# Side-chain swaps in an antibody Fv directed at a DUF177 domain-containing protein

Target, a DUF177 domain-containing protein or one domain of it: MQIEFKKISLNGVHFETSLDEIRFSGEAIKSGHSLVKCTGVMEGTLAHVCDRCGEAFNIAVNERVEVFASEGLYQDQEGEELLNVIEFFDGSIDLTEMLQSEIEAFKSDYHYCGQCEQLKGE

Starting Fv: VH: QVQLVESGGGVVRPGRSLRLSCAASGFTYNSYLQNWVRQAPGKGLEWVAYIHVYGGEKYYRDSVKGRFTISRDDSKNTLYLQMNSLRTEDTAVYYCARYVTEIDENVFEVSERVVWGLGTTVTVSS VL: DIVMTQSPLSLSVTPGEPASISCRSSQSVVDSDGLNELDWYLQKPGHSPQLLIYLNSNRSSGVPDRFSGSGSGTEYTLKISRVEAEDVGVYYCMQTLQPARTFGQGTKLEIK

A model of the two together, with the target as the first chain:
């Protein structure tokens, strides 16, 4: 799913997209020159391998997400804090690409199956 | 079908408080920017406040800042306006209004629509 | 706040004739990417307002194509190519450039 940058106003637009069994829904709001803030929720299940025991399990995903989409090269403005920014060069936000990137970031943390979660802190 | 119903209006004296509610019935999918707009008797429209559903950012007109608070209860799909220190100038019909994005997936186009409630009357008089 | 000034404040039109309503802002309502942050609303007698045009040129769902918006910067125009009896009411422009949204004072359209 794609949304053209020129169609995203200061009122914003609602979006909903999915990849595999993860649904991403939220709002995309113009946040400055060539910059759009996407705020939403990833919900669903994600197949993973437990980072302690190596057993396959499904992670229940319910994560709030804030990602900035830049139309072209993002240049950090003076006084800006850390931003999670994805650059797009064809005039549109690719929400599936954005979702894929957020899923990859989520996977990069440790995740444990139910049994291994109970052993946490021992 | 989405229907918005405001409630909580009434007649009060200056300095008192009221809480307005805007309940949505039916399907409210794709709602993201929610507003209160008021209209004094015989006057034009005046925006009061809005809230972004996902980001939670809130904005108010200057004349109500510090007195009014906009909020939501996600579990009840209800928008609120807490009105404190009411003044005679706050007398109006209060509407809730929700922005809705419509997506035509066959052509990948988006369009904007606004769903309005019927209004609730607030009268502040001494 | 950005002040929105409409003209005329009242308009009487013969059915089938065109109508034009002007909206002037105290400062540009064009955003940093060139979008015209201006909406048009109609409030029919005894009803809640309804959105007609958003971002100056986009018709809201179900709005007939006889309604159109034009302009840029500080000057905007709503045009009705052929006025019908159902078009009676008060028309408002509203700027969406600033968080503090502001409406014009309204233009009442009546049928002769």
């Amino acid at each position: 799913m794609q949304i053209e940058f020129k169609k995203i106003s200061l009122n914003g637009v609602h979006f909903e997209t999915s990849l595999d069994e993860i649904r991403f829904s939220g709002e995309a709001i113009k946040s400055g020159h060539s910059l759009v803030k996407c705020t939403g929720v990833m919900e669903g299940t994600l197949a993973h391998v437990c980072d302690r025991c190596g057993e396959a399990f499904n992670i229940a995903v319910n994560e709030r997400v804030e990602v900035f989409a830049s139309e072209g090269l993002y240049q950090d403005q003076e006084g800006e804090e850390l931003l999670n920014v994805i650059e797009f060069f064809d005039g549109s936000i690719d929400l599936t690409e954005m979702l894929q990137s957020e899923i990859e970031a989520f996977k990069s943390d440790y995740h444990y199956c139910g049994q291994c979660e109970q052993l946490k802190g021992e | 079908q989405v229907q918005l119903v405001e409630s909580g209006g009434g007649v009060v004296r200056p300095g008192r408080s009221l809480r307005l509610s805007c309940a949505a019935s039916g399907f409210t999918y794709n709602s993201y920017l929610q507003n209160w707009v008021r209209q004094a008797p015989g006057k034009g429209l005046e925006w009061v406040a809005y809230i972004h559903v996902y980001g939670g950012e809130k904005y108010y007109r200057d004349s109500v800042k510090g007195r009014f608070t906009i909020s939501r209860d996600d579990s009840k799909n209800t928008l609120y306006l807490q009105m404190n220190s009411l003044r005679t100038e706050d007398t109006a019909v209060y509407y809730c209004a929700r922005y809705v994005t419509e997506i035509d997936e066959n052509v990948f186009e988006v369009s904007e629509r606004v769903v309005w409630g019927l209004g609730t009357t607030v009268t502040v008089s001494s | 706040d950005i002040v929105m000034t409409q003209s005329p404040l009242s308009l009487s039109v013969t059915p089938g004739e065109p109508a034009s309503i002007s909206c002037r802002s105290s400062q540009s309502v064009v955003d940093s990417d060139g979008l015209n942050e201006l909406d048009w609303y109609l409030q029919k007698p005894g009803h809640s307002p309804q959105l007609l045009i958003y971002l100056n040129s986009n018709r809201s769902s179900g709005v007939p194509d006889r309604f159109s918006g034009s302009g840029s910067g500080t000057e905007y125009t709503l045009k009705i190519s052929r006025v019908e009896a159902e078009d009676v009411g008060v028309y408002y422009c509203m700027q969406t450039l600033q968080p503090a949204r502001t409406f014009g004072q309204g233009t009442k359209l009546e049928i002769k």

Binder residues carry the prefix H: (heavy chain) or L: (light chain) and are numbered sequentially along each chain; target residues have no prefix. All structures and binding outcomes were computed, and none was tested experimentally.

The site spanned several strands and their adjoining loops. Initially, the heavy chain covered the strand surface around His14 and Glu27, the light chain met Ser9, Leu10, Lys30 and His33, and both chains reached Asn11.

## L:leucine 55 to threonine

Swapping L:leucine 55 to threonine in CDR-L2 made binding more likely, by the model. The leucine had rested against Ser9, whereas threonine only grazed it, and L:Leu35 shifted from Lys6 to Ser9. A smaller, polar side chain may have suited this polar loop while leaving room for its neighbour. This variant became the running best.

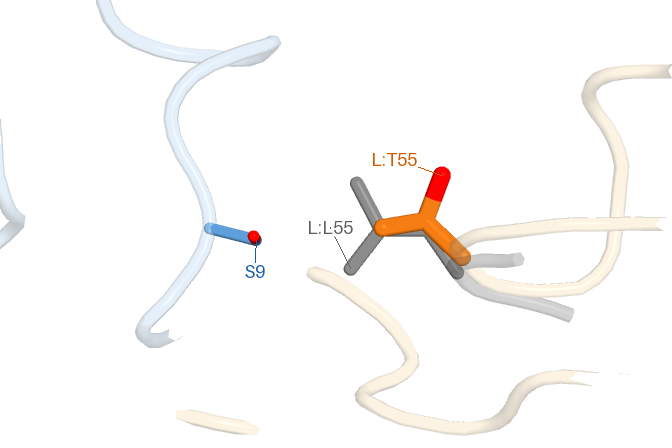
The swap of L:leucine 55 (gray) to threonine (orange) is shown beside target Ser9 (blue). Throughout, dashed lines are the polar contacts of just the one model drawn; the discussion ignores those that don't recur across predictions.

## H:tyrosine 54 to arginine

With H:tyrosine 54 changed to arginine in CDR-H2, the model judged binding far less likely. Tyrosine had hydrogen-bonded to His14 and lain across Ser25, Gly26, Glu27 and Thr39. The variant could not be placed reliably, so any explanation is tentative, but a flexible cation may have been a poor substitute for a flat ring.

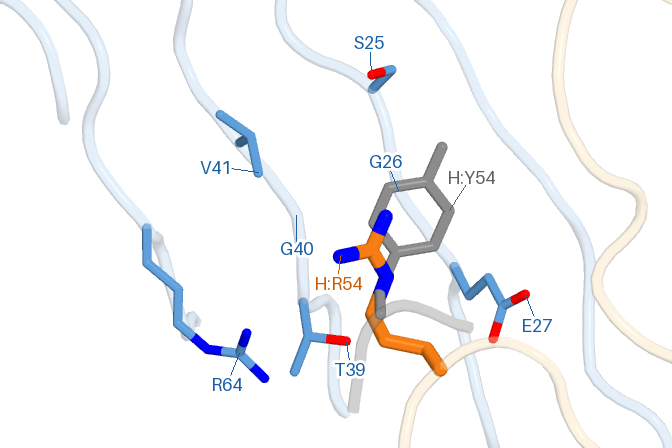
H:tyrosine 54 to arginine is shown with target residues including Gly26, Glu27, Thr39 and Arg64.

## H:phenylalanine 108 to tyrosine and L:leucine 35 to arginine

Pairing H:phenylalanine 108 to tyrosine with L:leucine 35 to arginine sharply lowered the predicted likelihood of binding. H:Tyr108 in CDR-H3 merely brushed Gln2. L:Arg35 in CDR-L1 hydrogen-bonded to the backbone of Phe5, Lys6 and Ile8, but L:Asp31 lost its salt bridge to Lys30 and L:Glu37 its bond to Leu10. These losses may have outweighed the gains, although neither swap was tested alone.

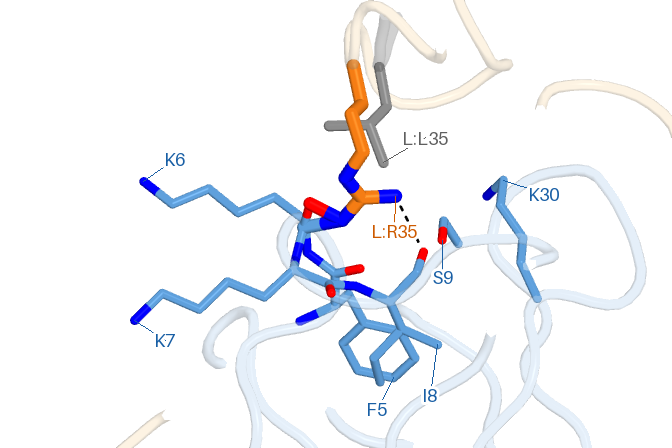
L:leucine 35 to arginine is shown with target Phe5 through Ser9 and Lys30.

## H:leucine 33 and H:valine 53 to asparagine

Changing both H:leucine 33 and H:valine 53 to asparagine left the Fv far less likely to bind, by the model. H:Leu33 had packed against Asn11, and the H:Val53 backbone had bonded to Glu27. No dependable pose emerged, so contacts could not explain the decline.

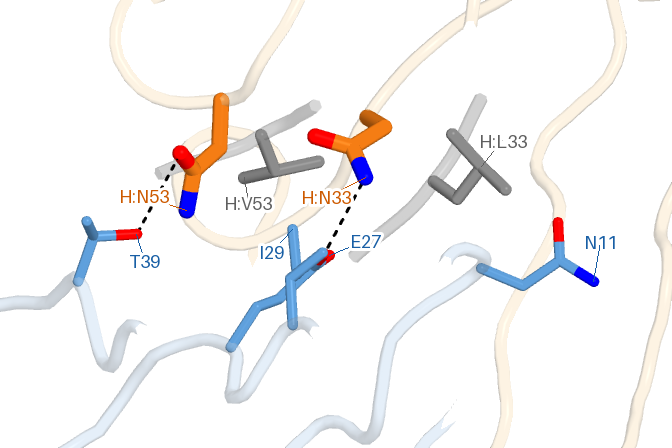
The swaps of H:leucine 33 and H:valine 53 to asparagine appear with target Asn11, Glu27, Ile29 and Thr39.

## H:glutamate 109 to leucine

The swap of H:glutamate 109 to leucine left predicted binding about as likely as before. Neither side chain at this CDR-H3 position held a steady target contact, which probably explained why removing the charge mattered little. The running best kept glutamate.

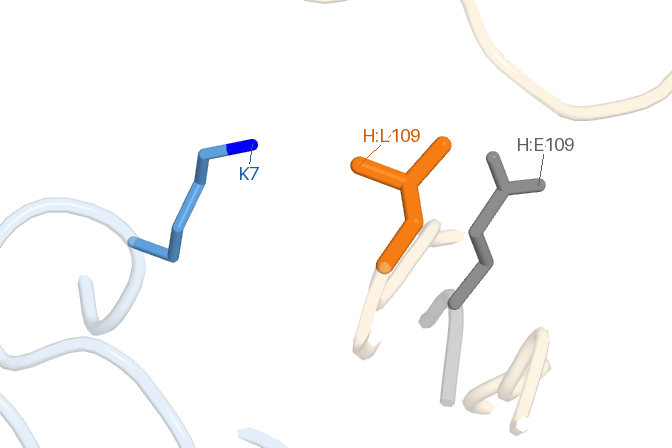
H:glutamate 109 to leucine is shown with target Lys7.

## H:tyrosine 32 to leucine and H:threonine 101 to valine

Binding became much less likely in the model when H:tyrosine 32 to leucine accompanied H:threonine 101 to valine. Both replacements packed against Gly12 and Val13, but lacked the hydroxyls that had bonded to the backbone of Gly12 and His14, respectively. H:Tyr54 also lost its bond to His14. Added packing by H:Ile103 and H:Val110 apparently could not replace these polar anchors.

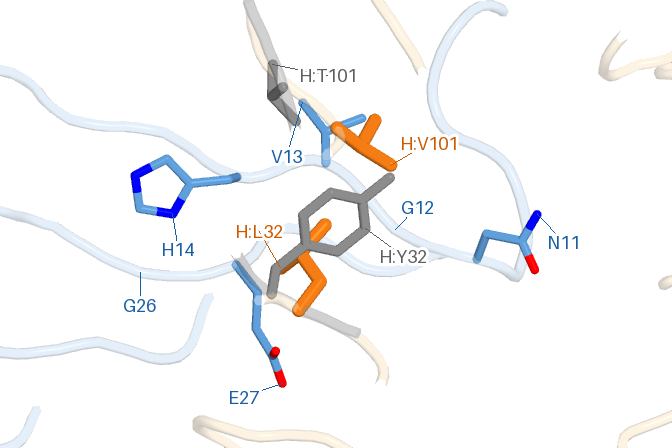
H:tyrosine 32 to leucine and H:threonine 101 to valine appear with target Asn11 through His14, Gly26 and Glu27.

## H:valine 110 to methionine and L:threonine 96 to glutamate

A variant combining H:valine 110 to methionine with L:threonine 96 to glutamate was predicted to be far less likely to bind. Methionine reached Lys7 and Val13, where valine had made no lasting contact, and glutamate replaced packing against Asn11 with a hydrogen bond. However, the bond from H:Tyr54 to His14 disappeared. Partly burying a charge near Asn11 may have been costly, but the contacts did not settle the cause.

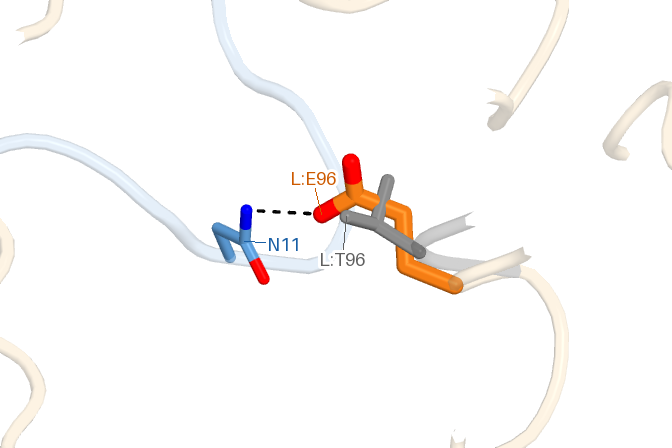
L:threonine 96 to glutamate is shown with target Asn11.

## H:tyrosine 54 to asparagine and H:threonine 101 to glutamate

Together, H:tyrosine 54 to asparagine and H:threonine 101 to glutamate greatly reduced the modelled chance of binding. Both original residues had hydrogen-bonded to and packed against His14, so the pair plausibly disturbed that region, though the variant gave no trustworthy pose. The running best still carried only L:Thr55.

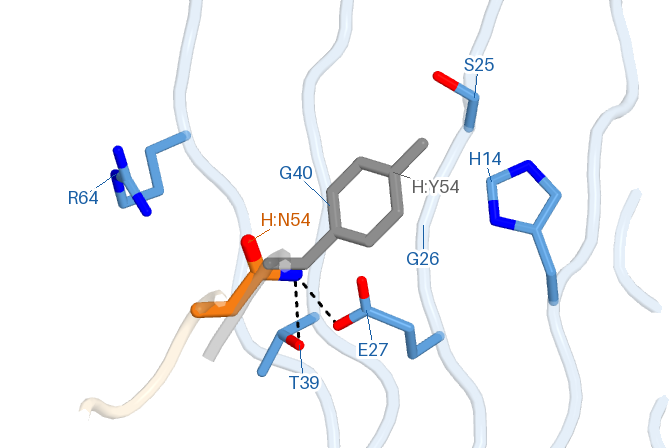
H:tyrosine 54 to asparagine is shown with target residues including His14, Gly26, Glu27 and Thr39.

## H:tyrosine 29 to serine and H:phenylalanine 108 to tyrosine

Combining H:tyrosine 29 to serine with H:phenylalanine 108 to tyrosine gave an Fv more likely to bind, by the model. H:Ser29 in CDR-H1 preserved a backbone hydrogen bond to His14, and H:Tyr108, like phenylalanine, made no steady contact. Elsewhere, L:Asp39 gained a hydrogen bond to Asn11. The benefit was perhaps indirect and could not be assigned to either swap. Both entered the running best.

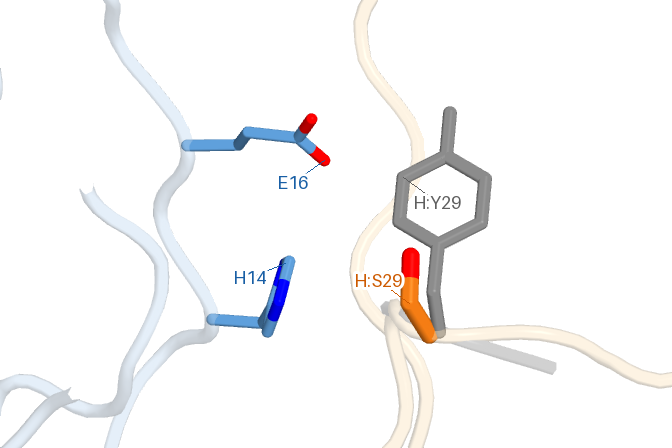
H:tyrosine 29 to serine is shown with target His14 and Glu16.

## H:tyrosine 32 to aspartate

The model found binding far less likely after the swap of H:tyrosine 32 to aspartate. This CDR-H1 tyrosine had covered Gly12 through His14 and bonded to the Gly12 backbone; aspartate scarcely reached His14. Although H:Ser31 engaged His14, contacts to it from H:Ser29, H:Asn30 and H:Tyr54 were lost. The short, charged side chain seemingly could not fill the ring's place.

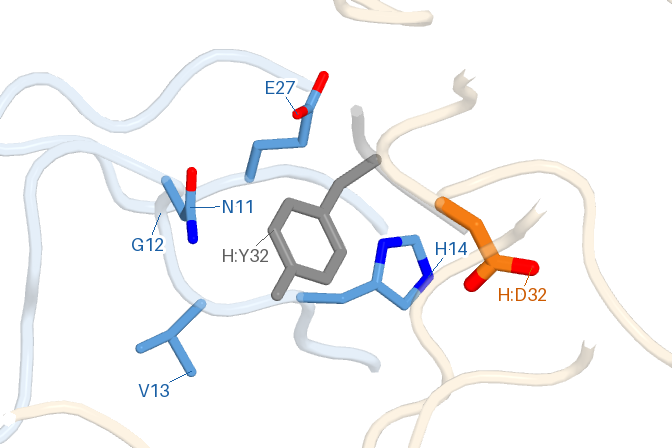
H:tyrosine 32 to aspartate appears with target Asn11 through His14 and Glu27.

## H:glutamate 109 to glutamine

Changing H:glutamate 109 to glutamine made no appreciable difference to the predicted chance of binding. A glancing contact with Lys7 vanished, again suggesting that this charge contributed little. The swap was not carried forward.

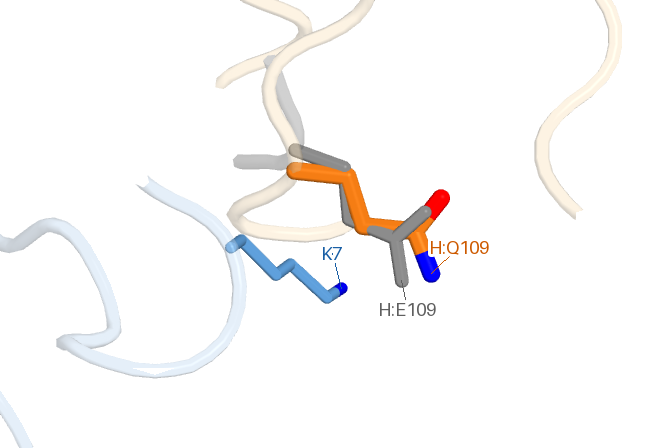
H:glutamate 109 to glutamine is shown with target Lys7.

## H:tyrosine 54 to phenylalanine and H:glycine 55 to alanine

The variant bearing H:tyrosine 54 to phenylalanine and H:glycine 55 to alanine was about as likely to bind as the running best, by the model. Phenylalanine lost the hydrogen bond to His14 but retained the ring packing and backbone bonds to Glu27 and Arg64. Alanine kept its backbone bond to Glu27 and added contact with Thr39. The ring thus seemed more important than its hydroxyl, although alanine may have compensated. Neither swap was kept.

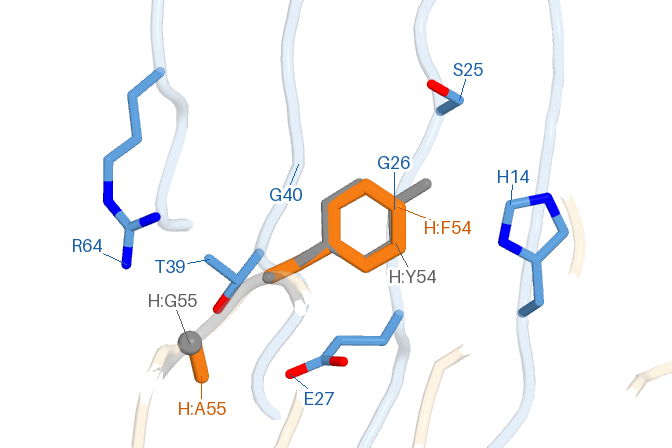
H:tyrosine 54 to phenylalanine and H:glycine 55 to alanine appear with target residues including His14, Glu27 and Thr39.

## H:tyrosine 32 to proline and L:leucine 35 to isoleucine

The modelled likelihood of binding fell steeply with H:tyrosine 32 to proline and L:leucine 35 to isoleucine. Proline touched Val13 and Glu27 but gave up Gly12 and His14, while isoleucine left Ser9 and only skimmed Lys6 and Lys30. H:Tyr54 and H:Thr101 also lost contacts with His14. Either the missing ring or altered loop shapes could have contributed.

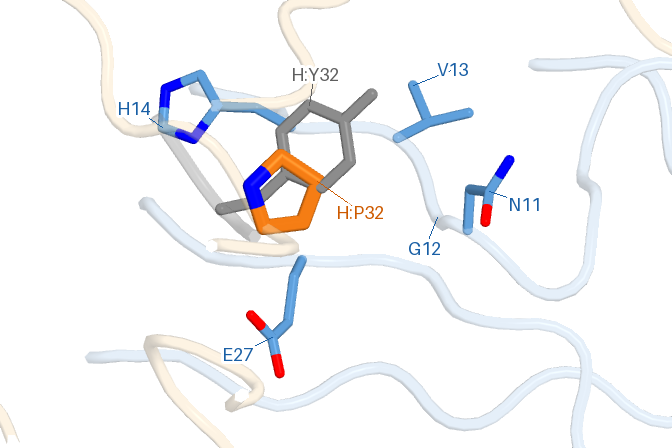
H:tyrosine 32 to proline is shown with target Asn11 through His14 and Glu27.

## H:tyrosine 54 to threonine

Swapping H:tyrosine 54 to threonine made the Fv much less likely to bind, according to the model. No reliable pose was obtained. Threonine was probably too small to span the surface between His14 and Thr39, consistent with only aromatic residues having been tolerated here.

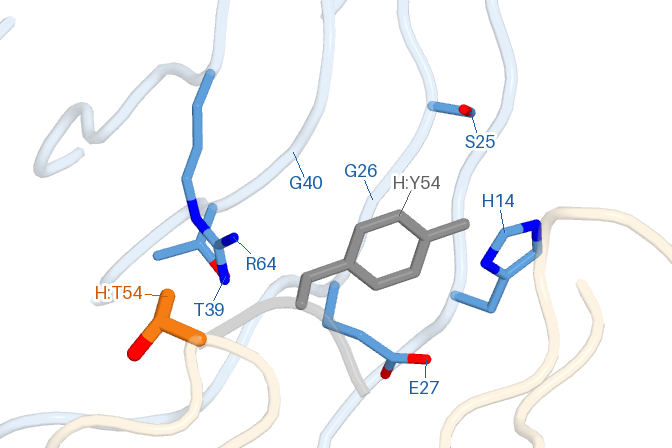
H:tyrosine 54 to threonine appears with target residues including His14, Gly26, Glu27 and Thr39.

## The resulting design and the target's preferences

Best design overall: VH: QVQLVESGGGVVRPGRSLRLSCAASGFTSNSYLQNWVRQAPGKGLEWVAYIHVYGGEKYYRDSVKGRFTISRDDSKNTLYLQMNSLRTEDTAVYYCARYVTEIDENVYEVSERVVWGLGTTVTVSS VL: DIVMTQSPLSLSVTPGEPASISCRSSQSVVDSDGLNELDWYLQKPGHSPQLLIYTNSNRSSGVPDRFSGSGSGTEYTLKISRVEAEDVGVYYCMQTLQPARTFGQGTKLEIK

This Fv carried L:leucine 55 to threonine, H:tyrosine 29 to serine and H:phenylalanine 108 to tyrosine. By the model, it was far more likely to bind than the starting design, and its interface was predicted with moderate confidence.

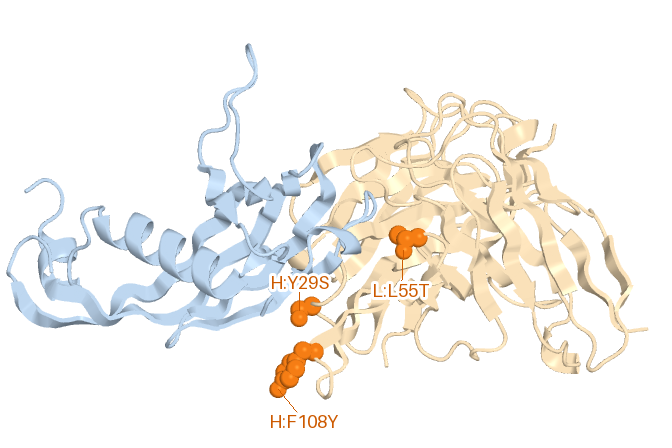
The final complex is shown with the target pale blue, the binder pale orange and the changed side chains as orange spheres.

The predictions favoured an aromatic ring at H:54 over Ser25 to Glu27, and tyrosine at H:32 along Gly12 to His14. Paired swaps more tentatively supported a small hydroxyl-bearing residue at H:101 and leucines at H:33 and L:35. Near Ser9, threonine was preferred to leucine at L:55, while H:109 tolerated both replacements.

The modelled interface also included hydrogen bonds from L:Asp39 and L:Arg101 to Asn11, and salt bridges from L:Asp31 and L:Asp33 to Lys30 and from H:Glu57 to Lys37, although these positions were never varied. Overall, the predictions favoured adjustments around an intact core, and weighed against non-aromatic residues at H:32 or H:54 and against new contacts gained at the expense of those around His14.